# Substitutions in a minibinder against a Streptococcus ComF family protein

The target is a ComF family protein from Streptococcus.

Target sequence: MINCLLCDQPISTKESFSNIFSFSKSQARTCQVCKAQFEKIGQKHCPSCYKYDEDKECEDCLHWRKQGLPADHLALFQYNQAMASYFSRYKFFGDYALRKVFASELKLMGKEWKDWQLVPIPLSQKSLEERGFNQVEALLEEAGLSYCNLLEKKETVKQSSLSRKERLETQQPFCLISEKVPAEKILLIDDIYTTGQTIQHARKILLKAGAKTVKSFSIAR

Starting binder sequence: NREFARKKLREMLEILGNMIEQFIDAYERYREEGGEASLQQFILSYNLLRNMIREFRKWLERFLREQ

Co-folded model of the target and the binder:
């Protein structure tokens, strides 16, 4: 018997039998009730960052376009209440088992982007010590995806205490681990996309270092 | 630094508080609407809150060891 990672209730026999009949080696790790709480981003979204329910580029993306580095970001799910609860357990309380919840979706993403170098957004050393794992790396590893660490995060002033304008003017929080970037096409991976500031800082340093194309992906927007 | 430790504890308590509010909201919806669908959502919210409290406890134990 396998219990749902989110609600701890048994996963139905019908779900288990369907996996065996299809000769799938994947076991469902979340029940259908919990899985249904996550809302995929539909067809109506910002073309540049996947913000749901936008007919055209959103305000944040218009800002990035005016600065000369238009956003080029993809996301799977809306940042709804279920997603916020998921990340509270996974990211903030350190429930490592929850890395398995979106593994199948990430496997599909890896197939779609097979010709791209996956590069996770790093944690600072202090945050890594507090959490015990890098939440983005754990997601990729559970999905069986190869990645390369190209960035290191400096210890900086917490951006949550800054205004939106001040965050957009904040100094570069990343540095390169090495002087050379080994890939021409890079897909940056983060867990949550909000304003795009983190992603744009990472894109800038990688493009300066010789990457020809840098796009980004997150589970939630 | 004691100020950073106090801030961190408050931040994590606020996260737990948000889950408690979601549980209360699910109860109120069930009370207002009734029926199987709202009951299932309330039971789900209880199970999720229980699991969040368990993970908060684990986090708190690590936090206290680091103090």
């Amino acid at each position: 018997m396998i219990n749902c990672l989110l609600c701890d209730q048994p996963i139905s026999t019908k779900e288990s039998f369907s996996n065996i009949f299809s000769f799938s080696k994947s076991q469902a790790r979340t029940c259908q009730v919990c899985k249904a709480q996550f809302e995929k981003i539909g067809q109506k979204h910002c073309p540049s960052c996947y913000k749901y329910d936008e007919d055209k580029e959103c305000e944040d993306c218009l800002h990035w376009r005016k600065q000369g580095l238009p956003a080029d970001h993809l996301a799977l799910f809306q940042y709804n209440q279920a997603m916020a609860s998921y990340f509270s357990r996974y990211k903030f309380f350190g429930d490592y088992a929850l890395r398995k919840v979106f593994a199948s979706e990430l496997k599909l993403m890896g197939k779609e982007w097979k010709d791209w170098q996956l590069v996770p957004i790093p944690l600072s050393q202090k945050s890594l010590e507090e959490r015990g794992f890098n939440q983005v790396e754990a997601l990729l590893e559970e999905a069986g995806l190869s990645y390369c660490n190209l960035l290191e995060k400096k210890e900086t002033v917490k951006q949550s205490s800054l205004s939106r304008k001040e965050r957009l003017e904040t100094q570069q929080p990343f540095c390169l681990i090495s002087e050379k970037v080994p890939a021409e096409k890079i897909l940056l991976i983060d867990d949550i996309y909000t304003t795009g500031q983190t992603i744009q800082h990472a894109r800038k340093i990688l493009l300066k270092a010789g990457a020809k194309t840098v796009k980004s992906f997150s589970i939630a927007r | 630094n004691r100020e950073f430790a106090r801030k961190k504890l408050r931040e994590m308590l606020e996260i737990l508080g948000n889950m408690i509010e979601q549980f209360i909201d699910a109860y109120e919806r069930y009370r207002e609407e009734g029926g199987e669908a709202s009951l299932q959502q309330f039971i789900l919210s209880y199970n999720l809150l229980r699991n969040m409290i368990r993970e908060f406890r684990k986090w708190l134990e690590r936090f206290l060891r680091e103090q």

All structures and changes in binding described here are computed predictions, not measurements.

## 1. N51W

The binder is altered by N51W, and its predicted grip on the target loosens. In the starting design, N51 on the binder's helix 2 hydrogen-bonds to the backbone of target L6. With tryptophan, the binder cannot be placed reliably on the target. The bulky ring probably fits poorly where a small amide reaches the main chain. The starting design remains the running best.

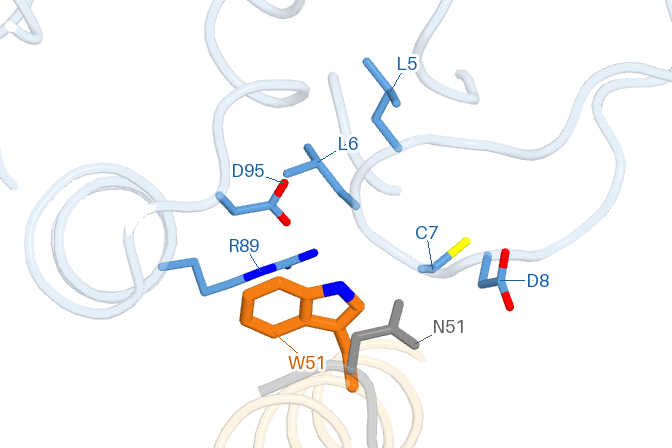
N51W, with the old side chain in gray, the new one in orange, and target L5, L6, C7, D8, R89 and D95 in blue. Each close-up shows one of several predicted models, with close polar atoms joined by dashes; the text follows the consensus of the predictions, so the two can differ.

## 2. F4Y

The F4Y substitution is predicted to help binding. F4, early in the binder's helix 1, has no stable contact with the target, whereas Y4 hydrogen-bonds to target E130. Tyrosine keeps the ring and adds a hydroxyl that can donate to a carboxylate, which likely accounts for the gain. F4Y is carried forward.

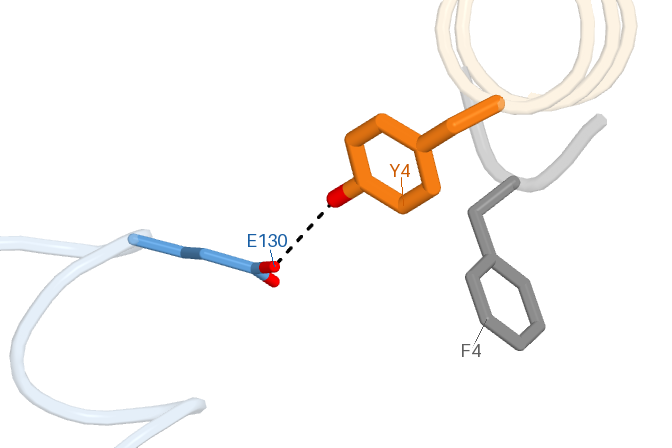
F4Y beside target E130.

## 3. Q41V

Following Q41V, the binder is expected to bind more weakly than the running best. Q41 on binder helix 2 grazes target Q37, and the shorter valine makes no lasting contact. So light a touch may not explain the loss, and valine's low preference for helices could contribute. Q41 is retained.

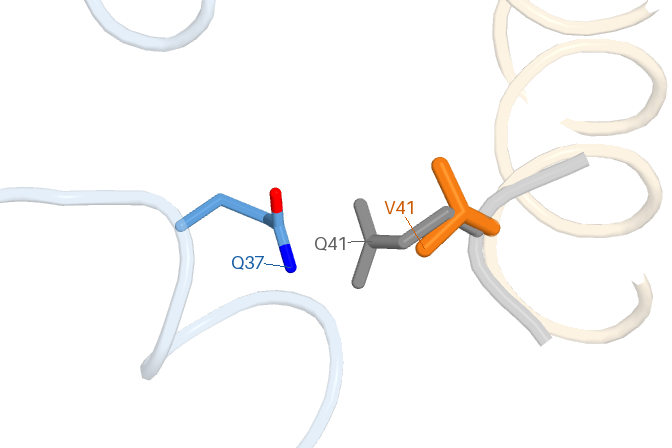
Q41V with target Q37.

## 4. R50N

Altering the binder by R50N greatly loosens its modelled grip. R50 on binder helix 2 hydrogen-bonds to the backbone of target C7, in a loop, while the variant has no well-defined bound position. Asparagine can also donate hydrogen bonds but is probably too short to reach. The running best is unchanged.

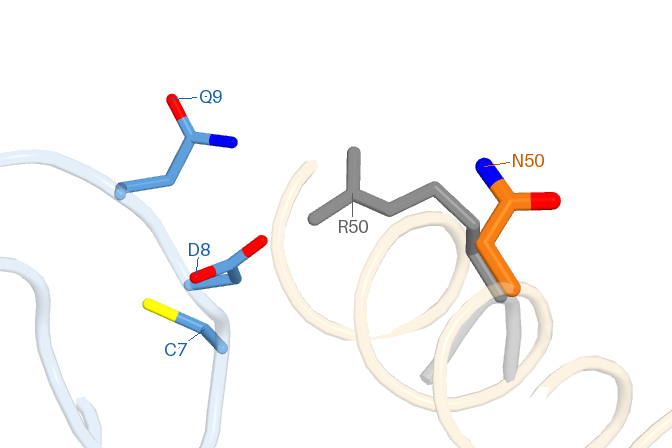
R50N with target C7, D8 and Q9.

## 5. Q40M

The Q40M substitution hurts predicted binding. Q40 on binder helix 2 has no persistent partner on the target, yet with methionine the arrangement of the complex becomes uncertain. The contacts do not explain this result, and the substitution is dropped.

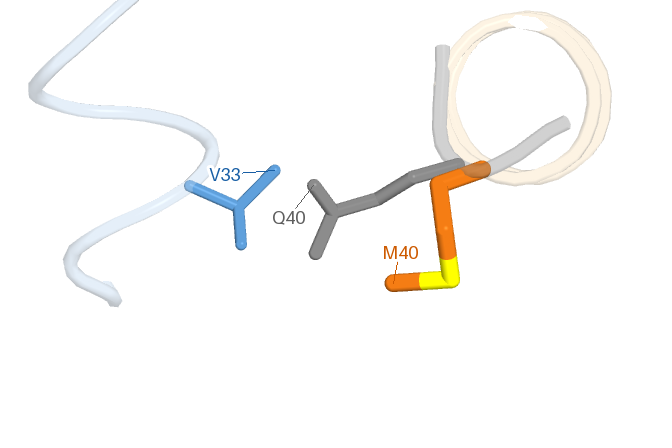
Q40M with target V33.

## 6. M52I

Following M52I, the binder is predicted to bind far more weakly. M52 on binder helix 2 rests against target S88, R89 and F93, and no dependable binding geometry emerges with isoleucine. Both residues are hydrophobic, so shape is the likely difference: flexible methionine can extend where a shorter, branched side chain cannot. M52 stays.

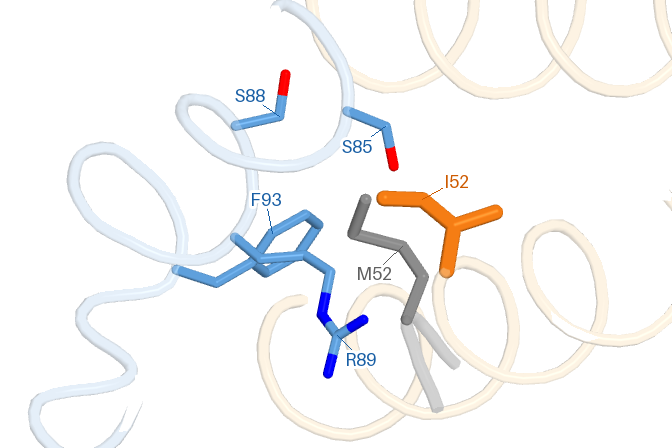
M52I with target S85, S88, R89 and F93.

## 7. I15V

The binder is altered by I15V, which sharply loosens its computed grip. I15 on binder helix 1 nestles against target S88, F92 and F93, whereas the valine variant cannot be positioned with confidence. Valine is only one carbon smaller, which suggests that this largely aromatic patch needs to be closely filled here. The running best keeps I15.

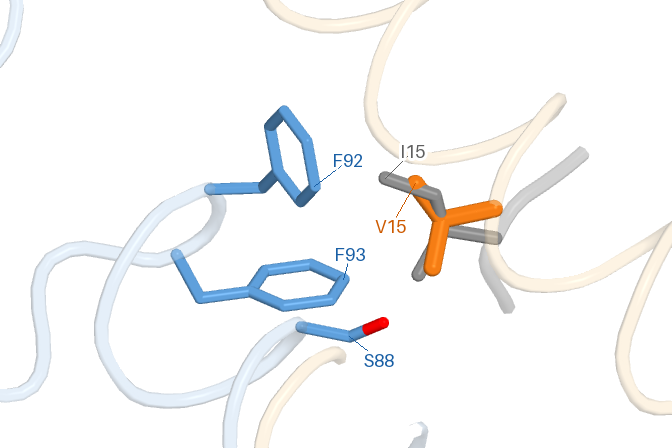
I15V with target S88, F92 and F93.

## 8. M19E

The M19E substitution is expected to help binding. M19 on binder helix 1 lies against target S85, and E19 hydrogen-bonds to that serine, while binder Q22 loses its own hydrogen bond to it. A carboxylate plausibly suits the serine hydroxyl well enough to outweigh that loss. The running best becomes F4Y+M19E.

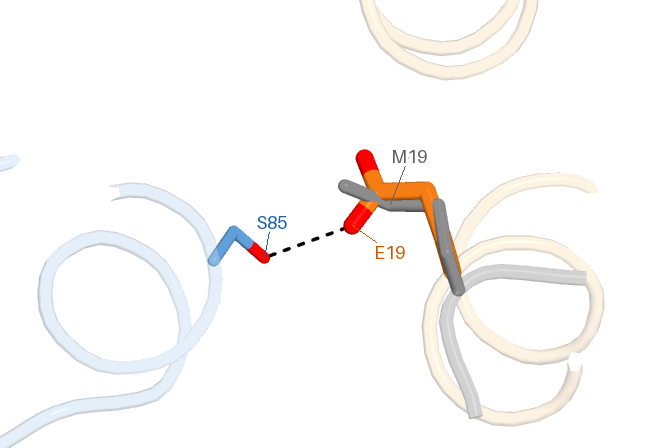
M19E beside target S85.

## 9. M12E

Following M12E, modelled binding is much weaker. M12 on binder helix 1 leans on target F93 in the running best, and the glutamate variant has no reliable placement. A likely cause is the cost of removing water from a negative charge beside a nonpolar ring. The substitution is not kept.

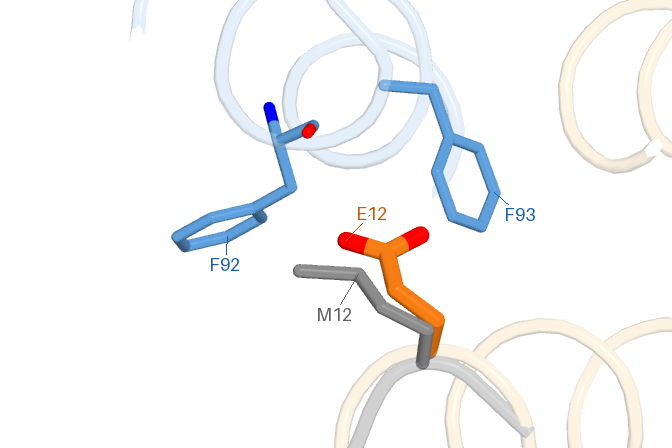
M12E laid onto the earlier design's pose, with target F92 and F93.

## 10. E55Y

Altering the binder by E55Y loosens its predicted grip. E55 on binder helix 2 contacts target F93 and D95, despite sharing the negative charge of D95. Y55 keeps those contacts, hydrogen-bonds to D95 and also meets target R89, while binder R54 no longer sits near the like charge of R89. These changes look favorable, so the contacts do not account for the outcome. E55 is retained.

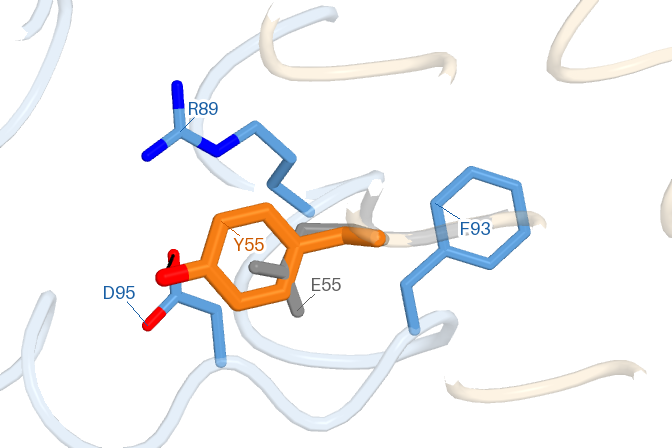
E55Y with target R89, F93 and D95.

## 11. R62F

The R62F substitution severely hurts computed binding. R62, late in binder helix 2, hydrogen-bonds to the backbone of target F93. With phenylalanine, the bound arrangement is unresolved. Its side chain cannot donate that bond, and an extra ring near the target's aromatic patch apparently does not compensate. R62 stays.

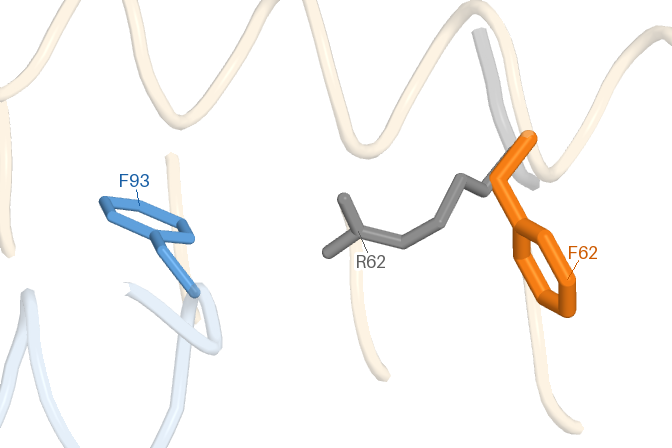
R62F laid onto the earlier design's pose, with target F93.

## 12. L44K

Following L44K, the binder is expected to bind far more weakly. L44 on binder helix 2 sits against target Q37, and the lysine variant yields no trustworthy model of the complex. Although glutamine is polar, this spot seems to favor compact nonpolar packing over a long, charged side chain. The running best remains F4Y+M19E.

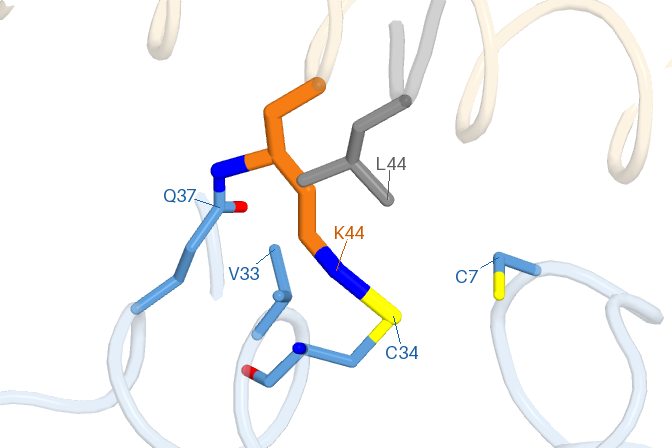
L44K with target C7, V33, C34 and Q37.

## 13. M12G

The binder is altered by M12G, and its predicted grip tightens greatly. M12 on binder helix 1 contacts target F93, whereas glycine only brushes target F92 and F93. Around it, however, binder K8, E11 and W59 all gain packing against F92, while binder M52 loses contact with target S88.

Removing the side chain probably lets the neighboring residues settle closer to F92, outweighing glycine's usual cost in a helix. It also suggests that M12E suffers from the glutamate it introduces, since methionine itself is dispensable. The running best becomes F4Y+M12G+M19E.

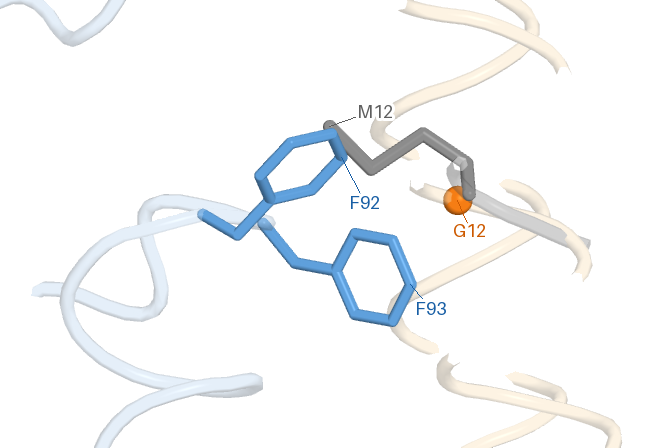
M12G with target F92 and F93.

## 14. Q22K

The Q22K substitution is about neutral for predicted binding. Q22 on binder helix 1 lies against target Q81, and K22 instead hydrogen-bonds to target S85. The exchanged interactions appear to be of similar value. The running best keeps Q22.

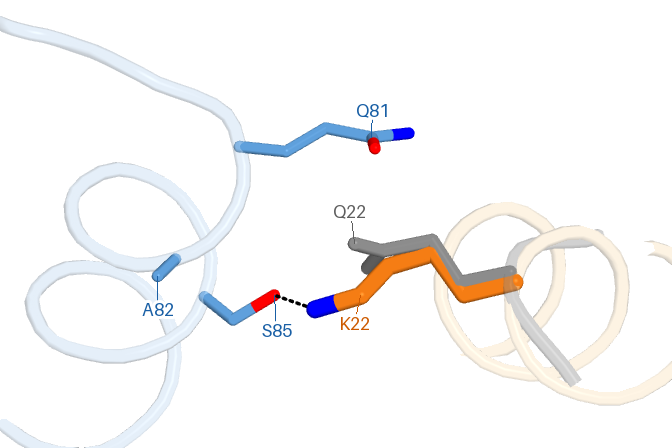
Q22K with target Q81, A82 and S85.

## 15. F56M

Following F56M, the binder is modelled to bind about as strongly as before. Either side chain at this position on binder helix 2 presses against target F93, and in the variant binder M52 regains contact with target S88. Hydrophobic bulk seems sufficient here, with or without a ring. F56M is not carried forward.

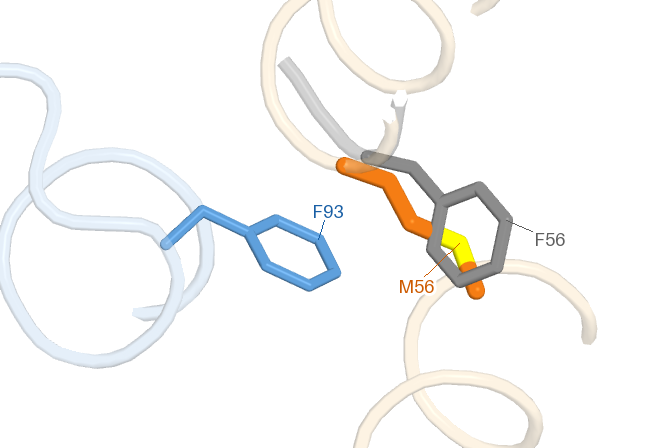
F56M beside target F93.

## 16. Y4Q

Altering the binder by Y4Q leaves its computed grip roughly as it was. In the running best, Y4 on binder helix 1 lies against target K126 and E130 and hydrogen-bonds to E130, while Q4 merely skims K126. The contacts do not explain why this loss is tolerated. The hydrogen bond gained with F4Y may matter less once M12G and M19E are present. Y4 is retained.

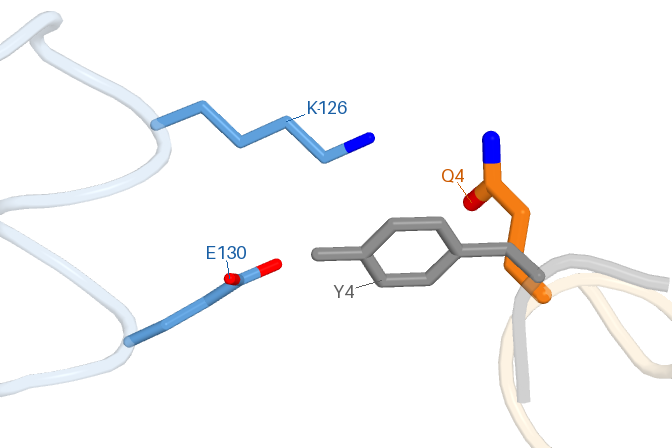
Y4Q with target K126 and E130.

## Overall best design

The best design in the series is F4Y+M12G+M19E. It is predicted to bind far better than the starting design, and its interface is modelled with confidence.

Final binder sequence: NREYARKKLREGLEILGNEIEQFIDAYERYREEGGEASLQQFILSYNLLRNMIREFRKWLERFLREQ

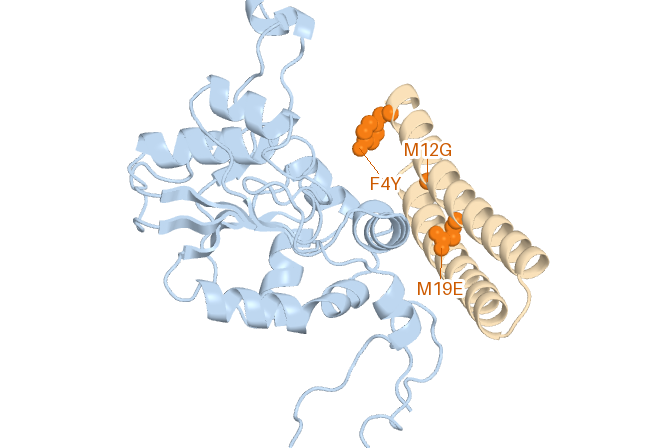
The whole final complex, with the target in pale blue, the binder in pale orange and the side chains that differ from the start as orange spheres.

## What the target wants from a binder

The predictions favor close hydrophobic packing around target F92 and F93, supplied by binder I15, M52, F56 and W59, with K8 and E11 also resting on F92. Shape appears critical at binder positions 15 and 52, where even I15V and M52I are very costly, while position 56 accepts phenylalanine or methionine. At position 12, glycine is strongly favored over methionine, probably because it makes room for its neighbors to pack.

The predictions also favor keeping the side chains that hydrogen-bond to the target's backbone: binder R50 to C7, N51 to L6 and R62 to F93. Leucine is preferred to lysine at binder position 44 and glutamine to valine at 41, both beside target Q37. Glutamate at binder position 19 suits target S85. Tyrosine at binder position 4 reaches target E130 and improves on phenylalanine, although glutamine does about as well in the final design. Position 22 tolerates glutamine or lysine.

The changes to avoid, by these predictions, are glutamate at position 12, lysine at 44, shorter side chains at 15 and 52, and loss of the backbone hydrogen bonds. E55Y and Q40M are also disfavored, so neither a richer set of contacts nor a position without steady contacts guarantees that a substitution is harmless.